User: Which surface of the DUF4258 domain-containing protein does this minibinder cover?

Target: MDSPSNRSRTLSEVIPDFGFHKITIRRHAFEQMYIRRISEDDIEEIILTGKVIEQYPDDYPLPSYLICGFARARMLHVVAAFNCDAGDIIVITAYEPDDDHFVSGKTRREL

Starting binder: MSLKDKVELVFDKAIKNKLTFKEVVEKLKELAKKYSSENIKLEIDPEKGSIFIAVKNDDGDEYYFLFRKKNSKKLQ

Here is the predicted structure of the unmutated complex.
């Protein structure tokens, strides 16, 4: 377990009044999930229990987040935007992290 | 109004507590009857209180929604 004082926090700790009622997945993201054998339930588990490892506050039209967690014993990354007015999580992409871009799936390598 | 927008309007009403889970299901089934199975597919899990719906708009864009009304004992 990483240090309790580091910046690894859940979405509910990062976003005030965090809550959602639906997850929206566009066709491209859904196709990538199918190829990678990632289910909608996996996405929801990562959203609820994962840790925010990067934030993209300048993303348009909504800020987005990189969340890392485990579903069915697989480490997954989910990139998602949050529309707080609609209670909607919009999935941009999902994948298993690789060593080329991240150390232990959590720390982006500088290239 | 696109089909995706019509589906989202149903979910928006549910989020604002203007529709029960059963009413959401009824309205989505009405939409599914109006459109071909290529444009809208609906799967309901009453035990989890969840709805999965796949939507294809006229422009060919496809959207997939997993809806679960949070923390409601009325989801049964």
């Amino acid at each position: 377990m990483d240090s309790p004082s580091n910046r690894s926090r859940t979405l509910s700790e990062v976003i005030p009044d965090f809550g959602f009622h639906k997850i929206t997945i566009r066709r491209h993201a859904f196709e990538q999930m199918y190829i990678r054998r990632i289910s909608e339930d996996d996405i929801e588990e990562i959203i609820l229990t994962g840790k925010v490892i990067e934030q993209y506050p300048d993303d348009y039209p909504l800020p987005s987040y990189l969340i890392c967690g485990f579903a069915r014993a697989r480490m997954l990354h989910v990139v998602a935007a949050f529309n707080c007015d609609a209670g909607d999580i919009i999935v941009i992409t999902a994948y298993e992290p690789d060593d080329d871009h991240f150390v232990s799936g959590k720390t982006r390598r500088e290239l | 109004m696109s089909l995706k927008d019509k589906v989202e309007l149903v979910f928006d009403k549910a989020i604002k507590n203007k529709l029960t889970f059963k009413e959401v299901v009824e309205k989505l089934k009405e939409l599914a009857k109006k459109y071909s199975s290529e444009n809208i597919k609906l799967e309901i899990d009453p035990e989890k209180g969840s709805i999965f719906i796949a939507v294809k708009n006229d422009d060919g864009d496809e959207y997939y929604f997993l809806f679960r009304k949070k923390n409601s004992k009325k989801l049964q």

Reply: It covers the target's strand from K22 to R26, the preceding loop around H21, and helical residues including R27, F30, E40 and E44. The binder's third strand pairs with that strand through backbone hydrogen bonds, while its first helix rests against target H21 and K22. All structures and binding effects here are computed predictions rather than measurements.

User: Call the best design so far the template. The first trial changes F to Y at position 52 and F to M at position 67, strand residues lying against target F30 and E40, and H21 and K22, respectively. How does predicted binding compare?

Reply: It is predicted to be far weaker. No reliable bound arrangement emerges, so neither mutation can be blamed individually. The starting design remains the template.

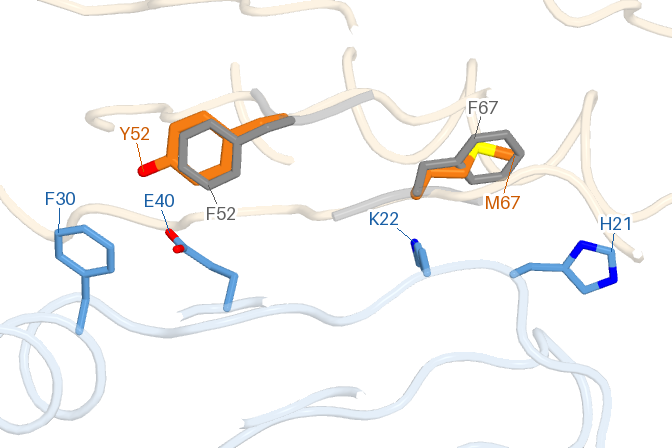
F to Y at position 52 and F to M at position 67, with old side chains gray, new ones orange, and target H21, K22, F30 and E40 blue. In every panel, a dashed line is a polar contact in that particular model; the text counts only contacts that most of the models share.

User: In the first helix, binder F11 leans on target K22. Does F to L at position 11 affect binding?

Reply: It seems to: predicted binding improves greatly, and this becomes the template. The leucine only grazes target H21 and K22, but binder D12 and R68 gain salt bridges to target K22 and D41, respectively, and binder N71 hydrogen bonds to target E44. Binder F67 leaves target K22. The smaller side chain may let neighboring polar groups settle closer.

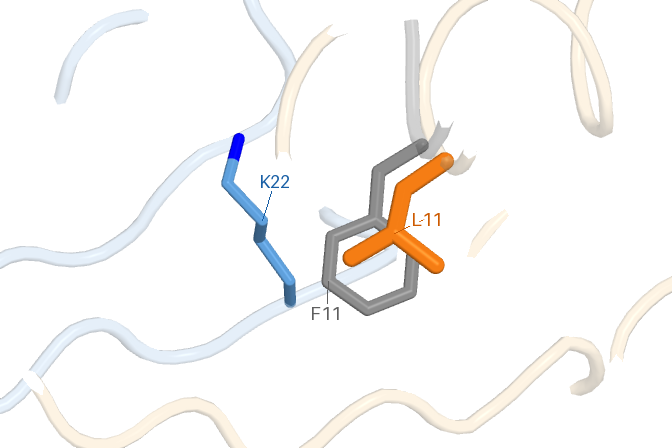
F to L at position 11, beside target K22.

User: Next come F to R at position 52, E to D at position 62 and F to L at position 67. Binder F52 touches target F30 and E40, binder E62 pairs with target R27, and binder F67 meets target H21. How does modelled affinity compare?

Reply: The prediction falls far short of the template, with no dependable placement of the binder. Losing two aromatic rings could contribute, but the three effects cannot be separated.

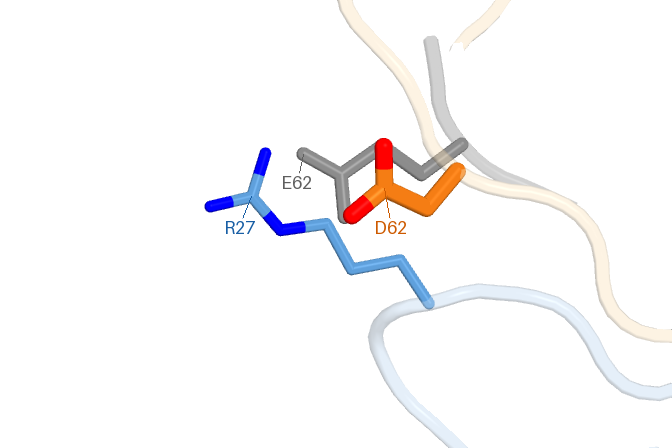
E to D at position 62, beside target R27.

User: Binder A14, in the first helix, has no lasting target contact. How does A to G at position 14 alter recognition?

Reply: Predicted recognition worsens sharply. Glycine makes no steady contact either, and binder N71 loses its hydrogen bond to target E44. Glycine's flexibility may destabilize the helix.

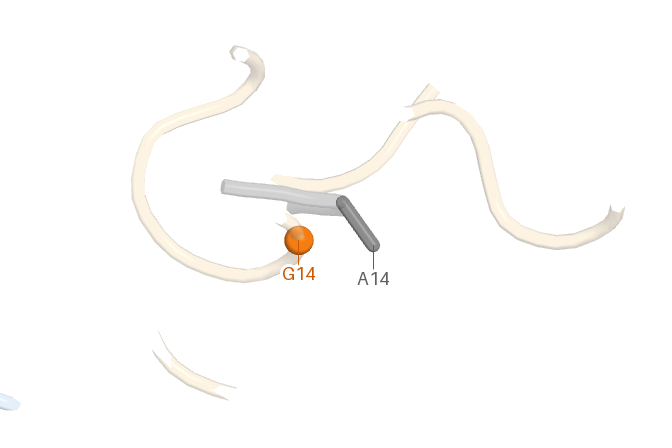
A to G at position 14, with no target residue close enough to draw.

User: Binder D12 hydrogen bonds to target H21 and bridges to target K22, while binder loop residue K74 skims target D17. Is binding worse or better with D to T at position 12 and K to L at position 74?

Reply: Much worse, the prediction says. Neither replacement keeps a steady contact. The lost salt bridge is a plausible cause, though this pair does not isolate it.

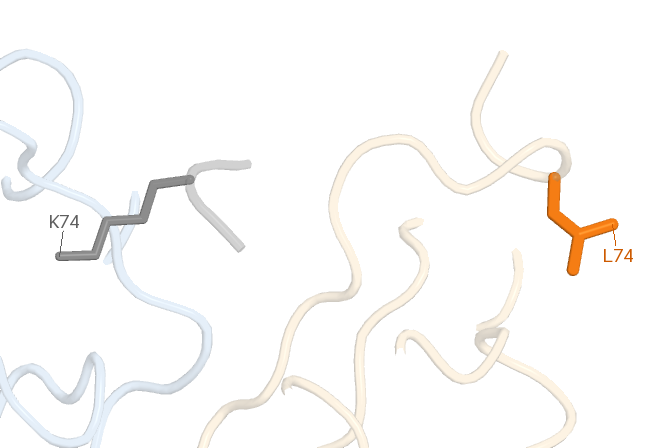
K to L at position 74, with the old binder overlaid on the new pose and no target residue within drawing range.

User: Binder K56, on the second strand, lacks a steady contact, while binder E62 holds target R27 by backbone and side chain. Should we expect improvement from K to E at position 56 and E to G at position 62?

Reply: Yes, improvement is expected, and both enter the template. Binder G62 keeps the backbone hydrogen bond to target R27, which binder E56 now brushes and binder G60 and Y64 also engage. Binder E8 gains a salt bridge to target K22. Relocating the negative charge may give the arginine a better resting place.

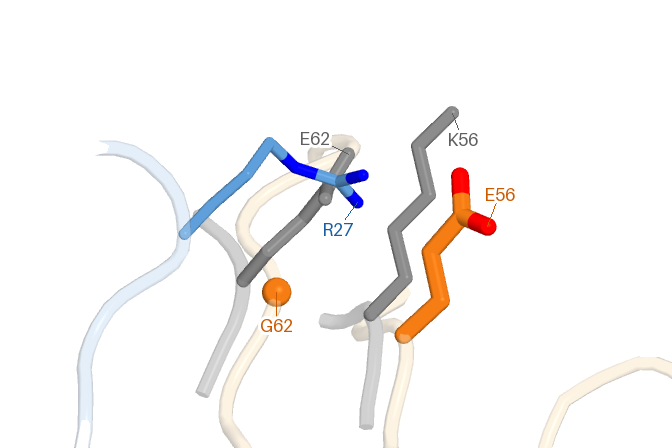
E to G at position 62 and K to E at position 56, around target R27.

User: On the third strand, binder D61 forms a salt bridge with target R26. Describe binding after D to W at position 61.

Reply: The variant is predicted to bind far more weakly than the template. Tryptophan lies against target R27 instead and the binder shifts, losing contacts from its E8 to target K22 and its F65 to target T24. The bulky ring probably pushes the interface out of alignment.

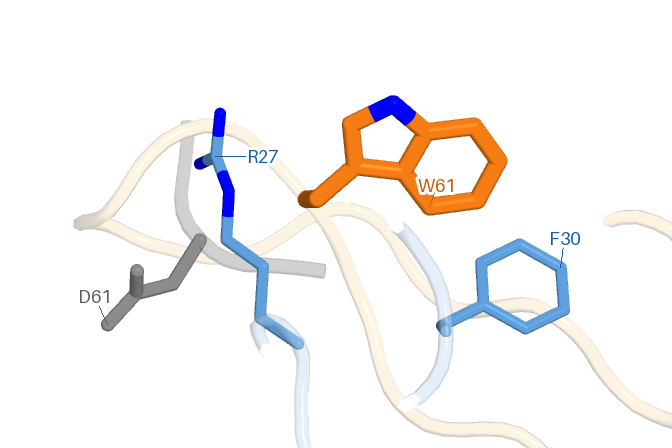
D to W at position 61, with target R27 and F30 and the old binder overlaid on the new pose.

User: Binder Y64 nestles against target I25, R27 and F30, whereas binder loop residue K73 has no regular partner. Do Y to V at position 64 and K to I at position 73 affect binding?

Reply: They seem to: computed binding weakens greatly. Valine retains the backbone bond to target I25 and touches target F30, but loses the other packing. Isoleucine reaches target L48, and binder E8 loses its salt bridge. Valine may be too short here, though either mutation could be responsible.

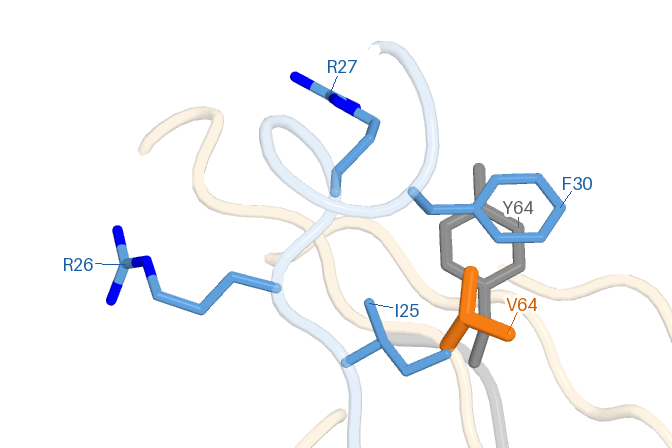
Y to V at position 64, with target I25, R26, R27 and F30.

User: Binder F67 rests on target H21. How does predicted affinity compare with F to L at position 67 alone?

Reply: It is predicted to fall far below the template's. Leucine contacts target K22 instead, suggesting that a flat aromatic ring suits the histidine better.

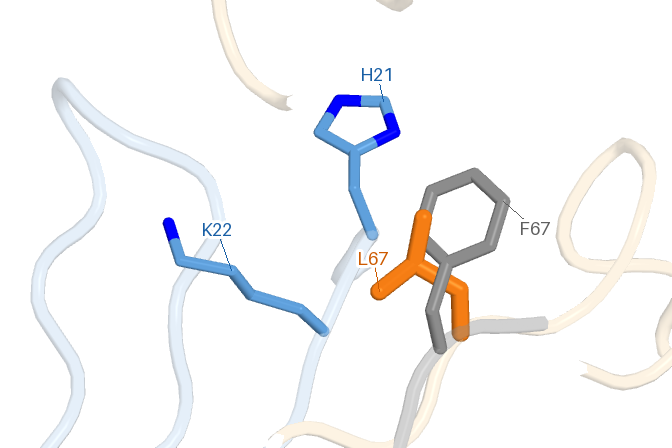
F to L at position 67, with target H21 and K22.

User: How does F to Y at position 67 alter recognition at that same contact with target H21?

Reply: Modelled recognition worsens greatly. Tyrosine still meets the histidine, and binder R68 gains packing against target E44, but binder E8 loses its bridge to target K22 and binder L66 leaves target E40. The added hydroxyl may disturb how the strand sits.

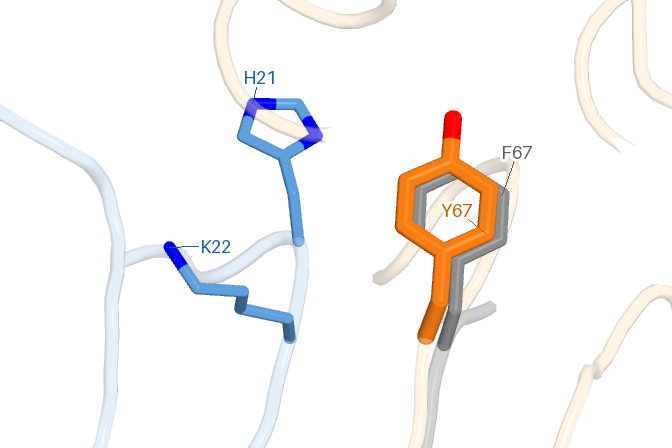
F to Y at position 67, with target H21 and K22.

User: In this template, binder D12 only grazes target H21, K22 and A86. Is binding worse or better with D to S at position 12?

Reply: Much worse, by prediction. Serine has no lasting contact, and binder N71 comes away from target F20. Aspartate's attraction to the nearby target lysine may matter even without close contact.

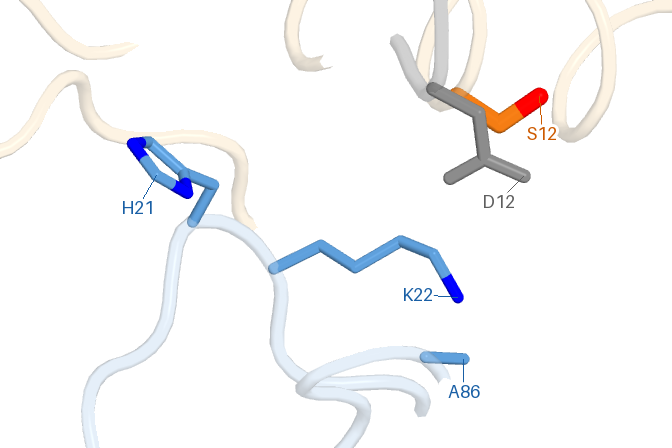
D to S at position 12, with target H21, K22 and A86.

User: Binder D12 has those same light contacts, and binder F65 covers target K22 and T24. Should D to E at position 12 with F to Q at position 65 improve the binder?

Reply: No, expect a steep decline. Glutamate finds no steady partner, while glutamine touches target K22 and hydrogen bonds to target T24. The binder shifts, losing contacts with target H21, R26 and R27, which probably outweighs the new bond.

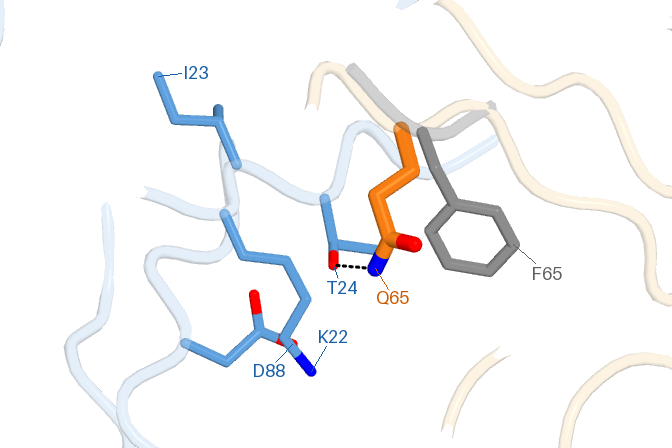
F to Q at position 65, with target K22, I23, T24 and D88.

User: Binder I15 and F67 both touch target H21, and binder loop residue L75 has no stable contact. Describe binding with I to N at position 15, F to H at position 67 and L to E at position 75.

Reply: Predicted binding is far weaker than the template's, and no convincing complex forms. More polar surroundings for target H21 may be to blame, but no single mutation is isolated.

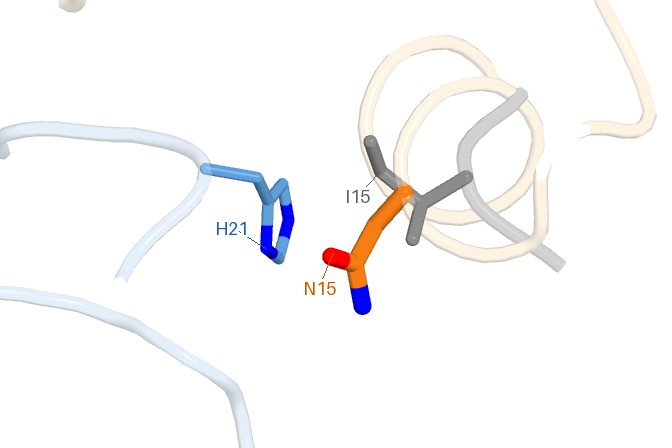
I to N at position 15, beside target H21.

User: Binder E8 bridges to target K22 near target D88. Binder Y64 touches target I25, R27 and F30, and binder F65 covers target K22 and T24. Do E to D at position 8, Y to K at position 64 and F to I at position 65 affect binding?

Reply: They seem to: predicted binding improves, and all three join the template. Aspartate keeps the salt bridge without crowding the like charge of target D88. Lysine keeps the backbone bond to target I25 and contact with target F30, adding a salt bridge to target E40. Isoleucine still meets target K22. Better charge matching may outweigh some lost packing by binder F52 and L66, though the credit belongs to the set.

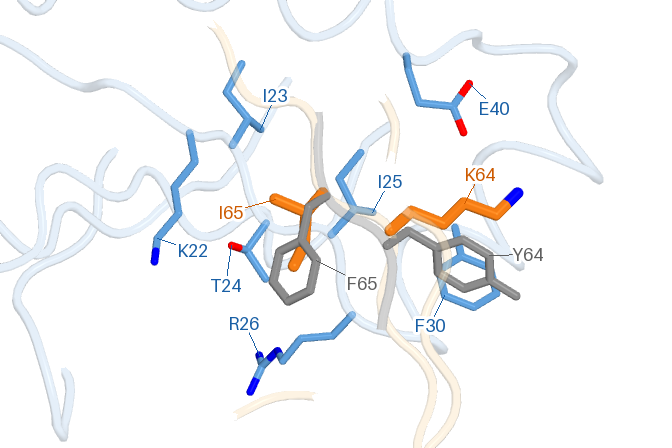
Y to K at position 64 and F to I at position 65, with target K22 through R26, F30 and E40.

User: Binder I15 touches target H21, binder D61 skims target R27, and binder R68 bonds to target H21's backbone and bridges to target E44. How does modelled affinity compare after I to M at position 15, D to Y at position 61 and R to L at position 68?

Reply: The prediction falls far short of the template, without a trustworthy bound structure. Leucine cannot form the salt bridge, and bulk at binder position 61 may again interfere, but both explanations are tentative.

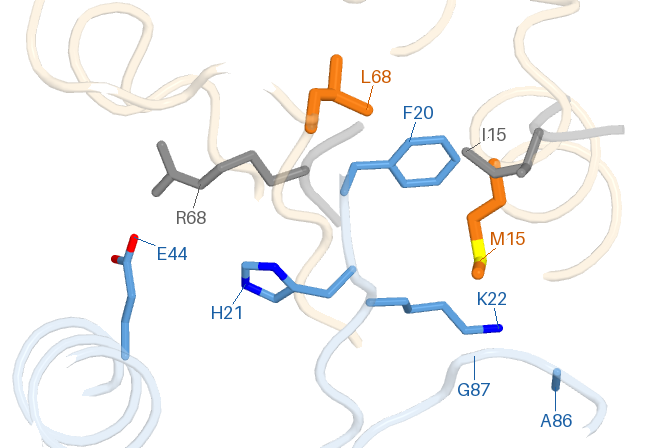
I to M at position 15 and R to L at position 68, with target F20, H21, K22, E44, A86 and G87.

User: In the binder's tail, N71 lies against target F20, and binder S72 brushes target F18, G19 and F20. How do N to M at position 71 and S to Y at position 72 alter recognition?

Reply: Predicted recognition worsens severely, leaving the binder's placement uncertain. These larger side chains may not fit beside the target's loop.

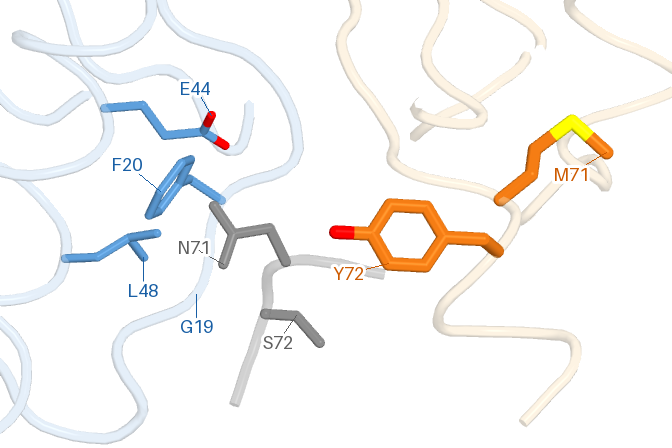
N to M at position 71 and S to Y at position 72, overlaid on the earlier pose, with target G19, F20, E44 and L48.

User: Binder G62 bonds to target R27's backbone, and binder K73 has no steady partner. Is binding worse or better with G to W at position 62 and K to L at position 73?

Reply: Most likely neither, by prediction, so the template stays. Tryptophan keeps the backbone bond and lies against target R27 and F30, while leucine grazes target H21 and L48. The first helix gains packing but leaves target H21, and salt bridges to target K22 and D41 disappear. Gains and losses may cancel.

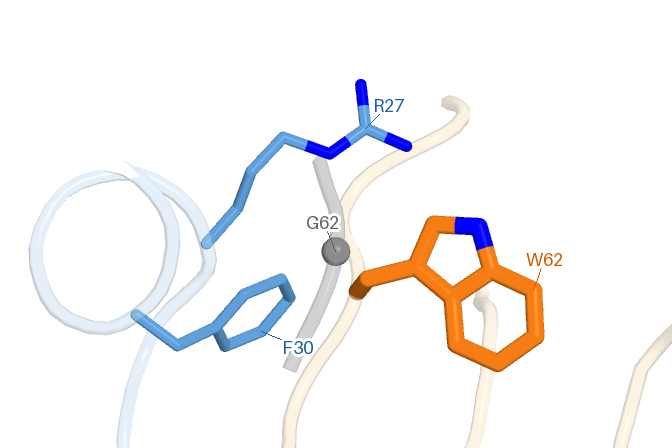
G to W at position 62, with target R27 and F30.

User: Binder D61 only skims target R27. Should we expect improvement from D to S at position 61?

Reply: No, expect no meaningful change, and the template is kept. Serine makes the same glancing contact, while binder L66 changes partners and binder K48 loses its salt bridge. A small residue seems sufficient here, with or without charge.

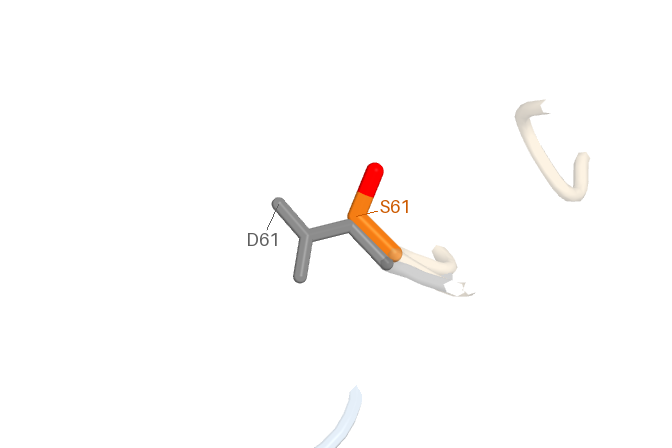
D to S at position 61, with no target residue close enough to draw.

User: Which design is best overall?

Reply: The design carrying L11, E56, G62, D8, K64 and I65 is predicted to bind far better than the start, with a confidently modelled interface.

Final binder: MSLKDKVDLVLDKAIKNKLTFKEVVEKLKELAKKYSSENIKLEIDPEKGSIFIAVENDDGDGYKILFRKKNSKKLQ

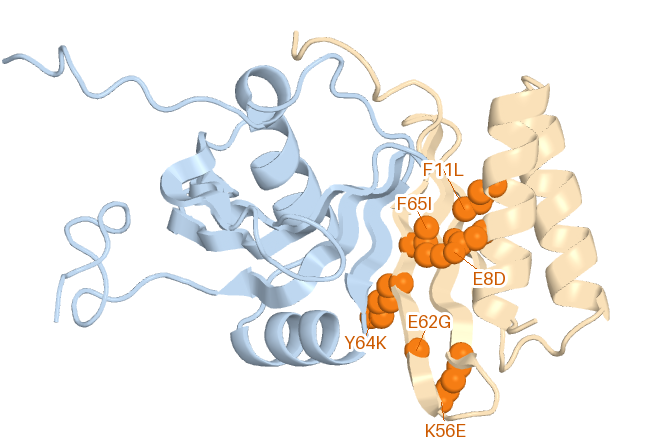
The whole final complex, with the target pale blue, the binder pale orange and side chains that differ from the start as orange spheres.

User: What does this target want from a binder?

Reply: The predictions favor backbone pairing from binder positions 62, 64, 66 and 68 to target R27, I25, I23 and H21, surrounded by complementary charges. Acidic binder D8 and D12 meet target K22, and binder E56 meets target R27. Basic binder K48, K64 and R68 meet target D41, E40 and E44, respectively.

They also favor leucine over phenylalanine at binder position 11, nonpolar I15 and F67 against target H21, and a hydrophobic residue at position 65 against target K22. Binder position 62 can accommodate very different sizes. They disfavor glycine at helical position 14, replacing binder D12 or F67, and a bulky ring at position 61. Less certainly, since those mutations come in groups, they argue against replacing binder F52 or R68, or enlarging binder N71 and S72.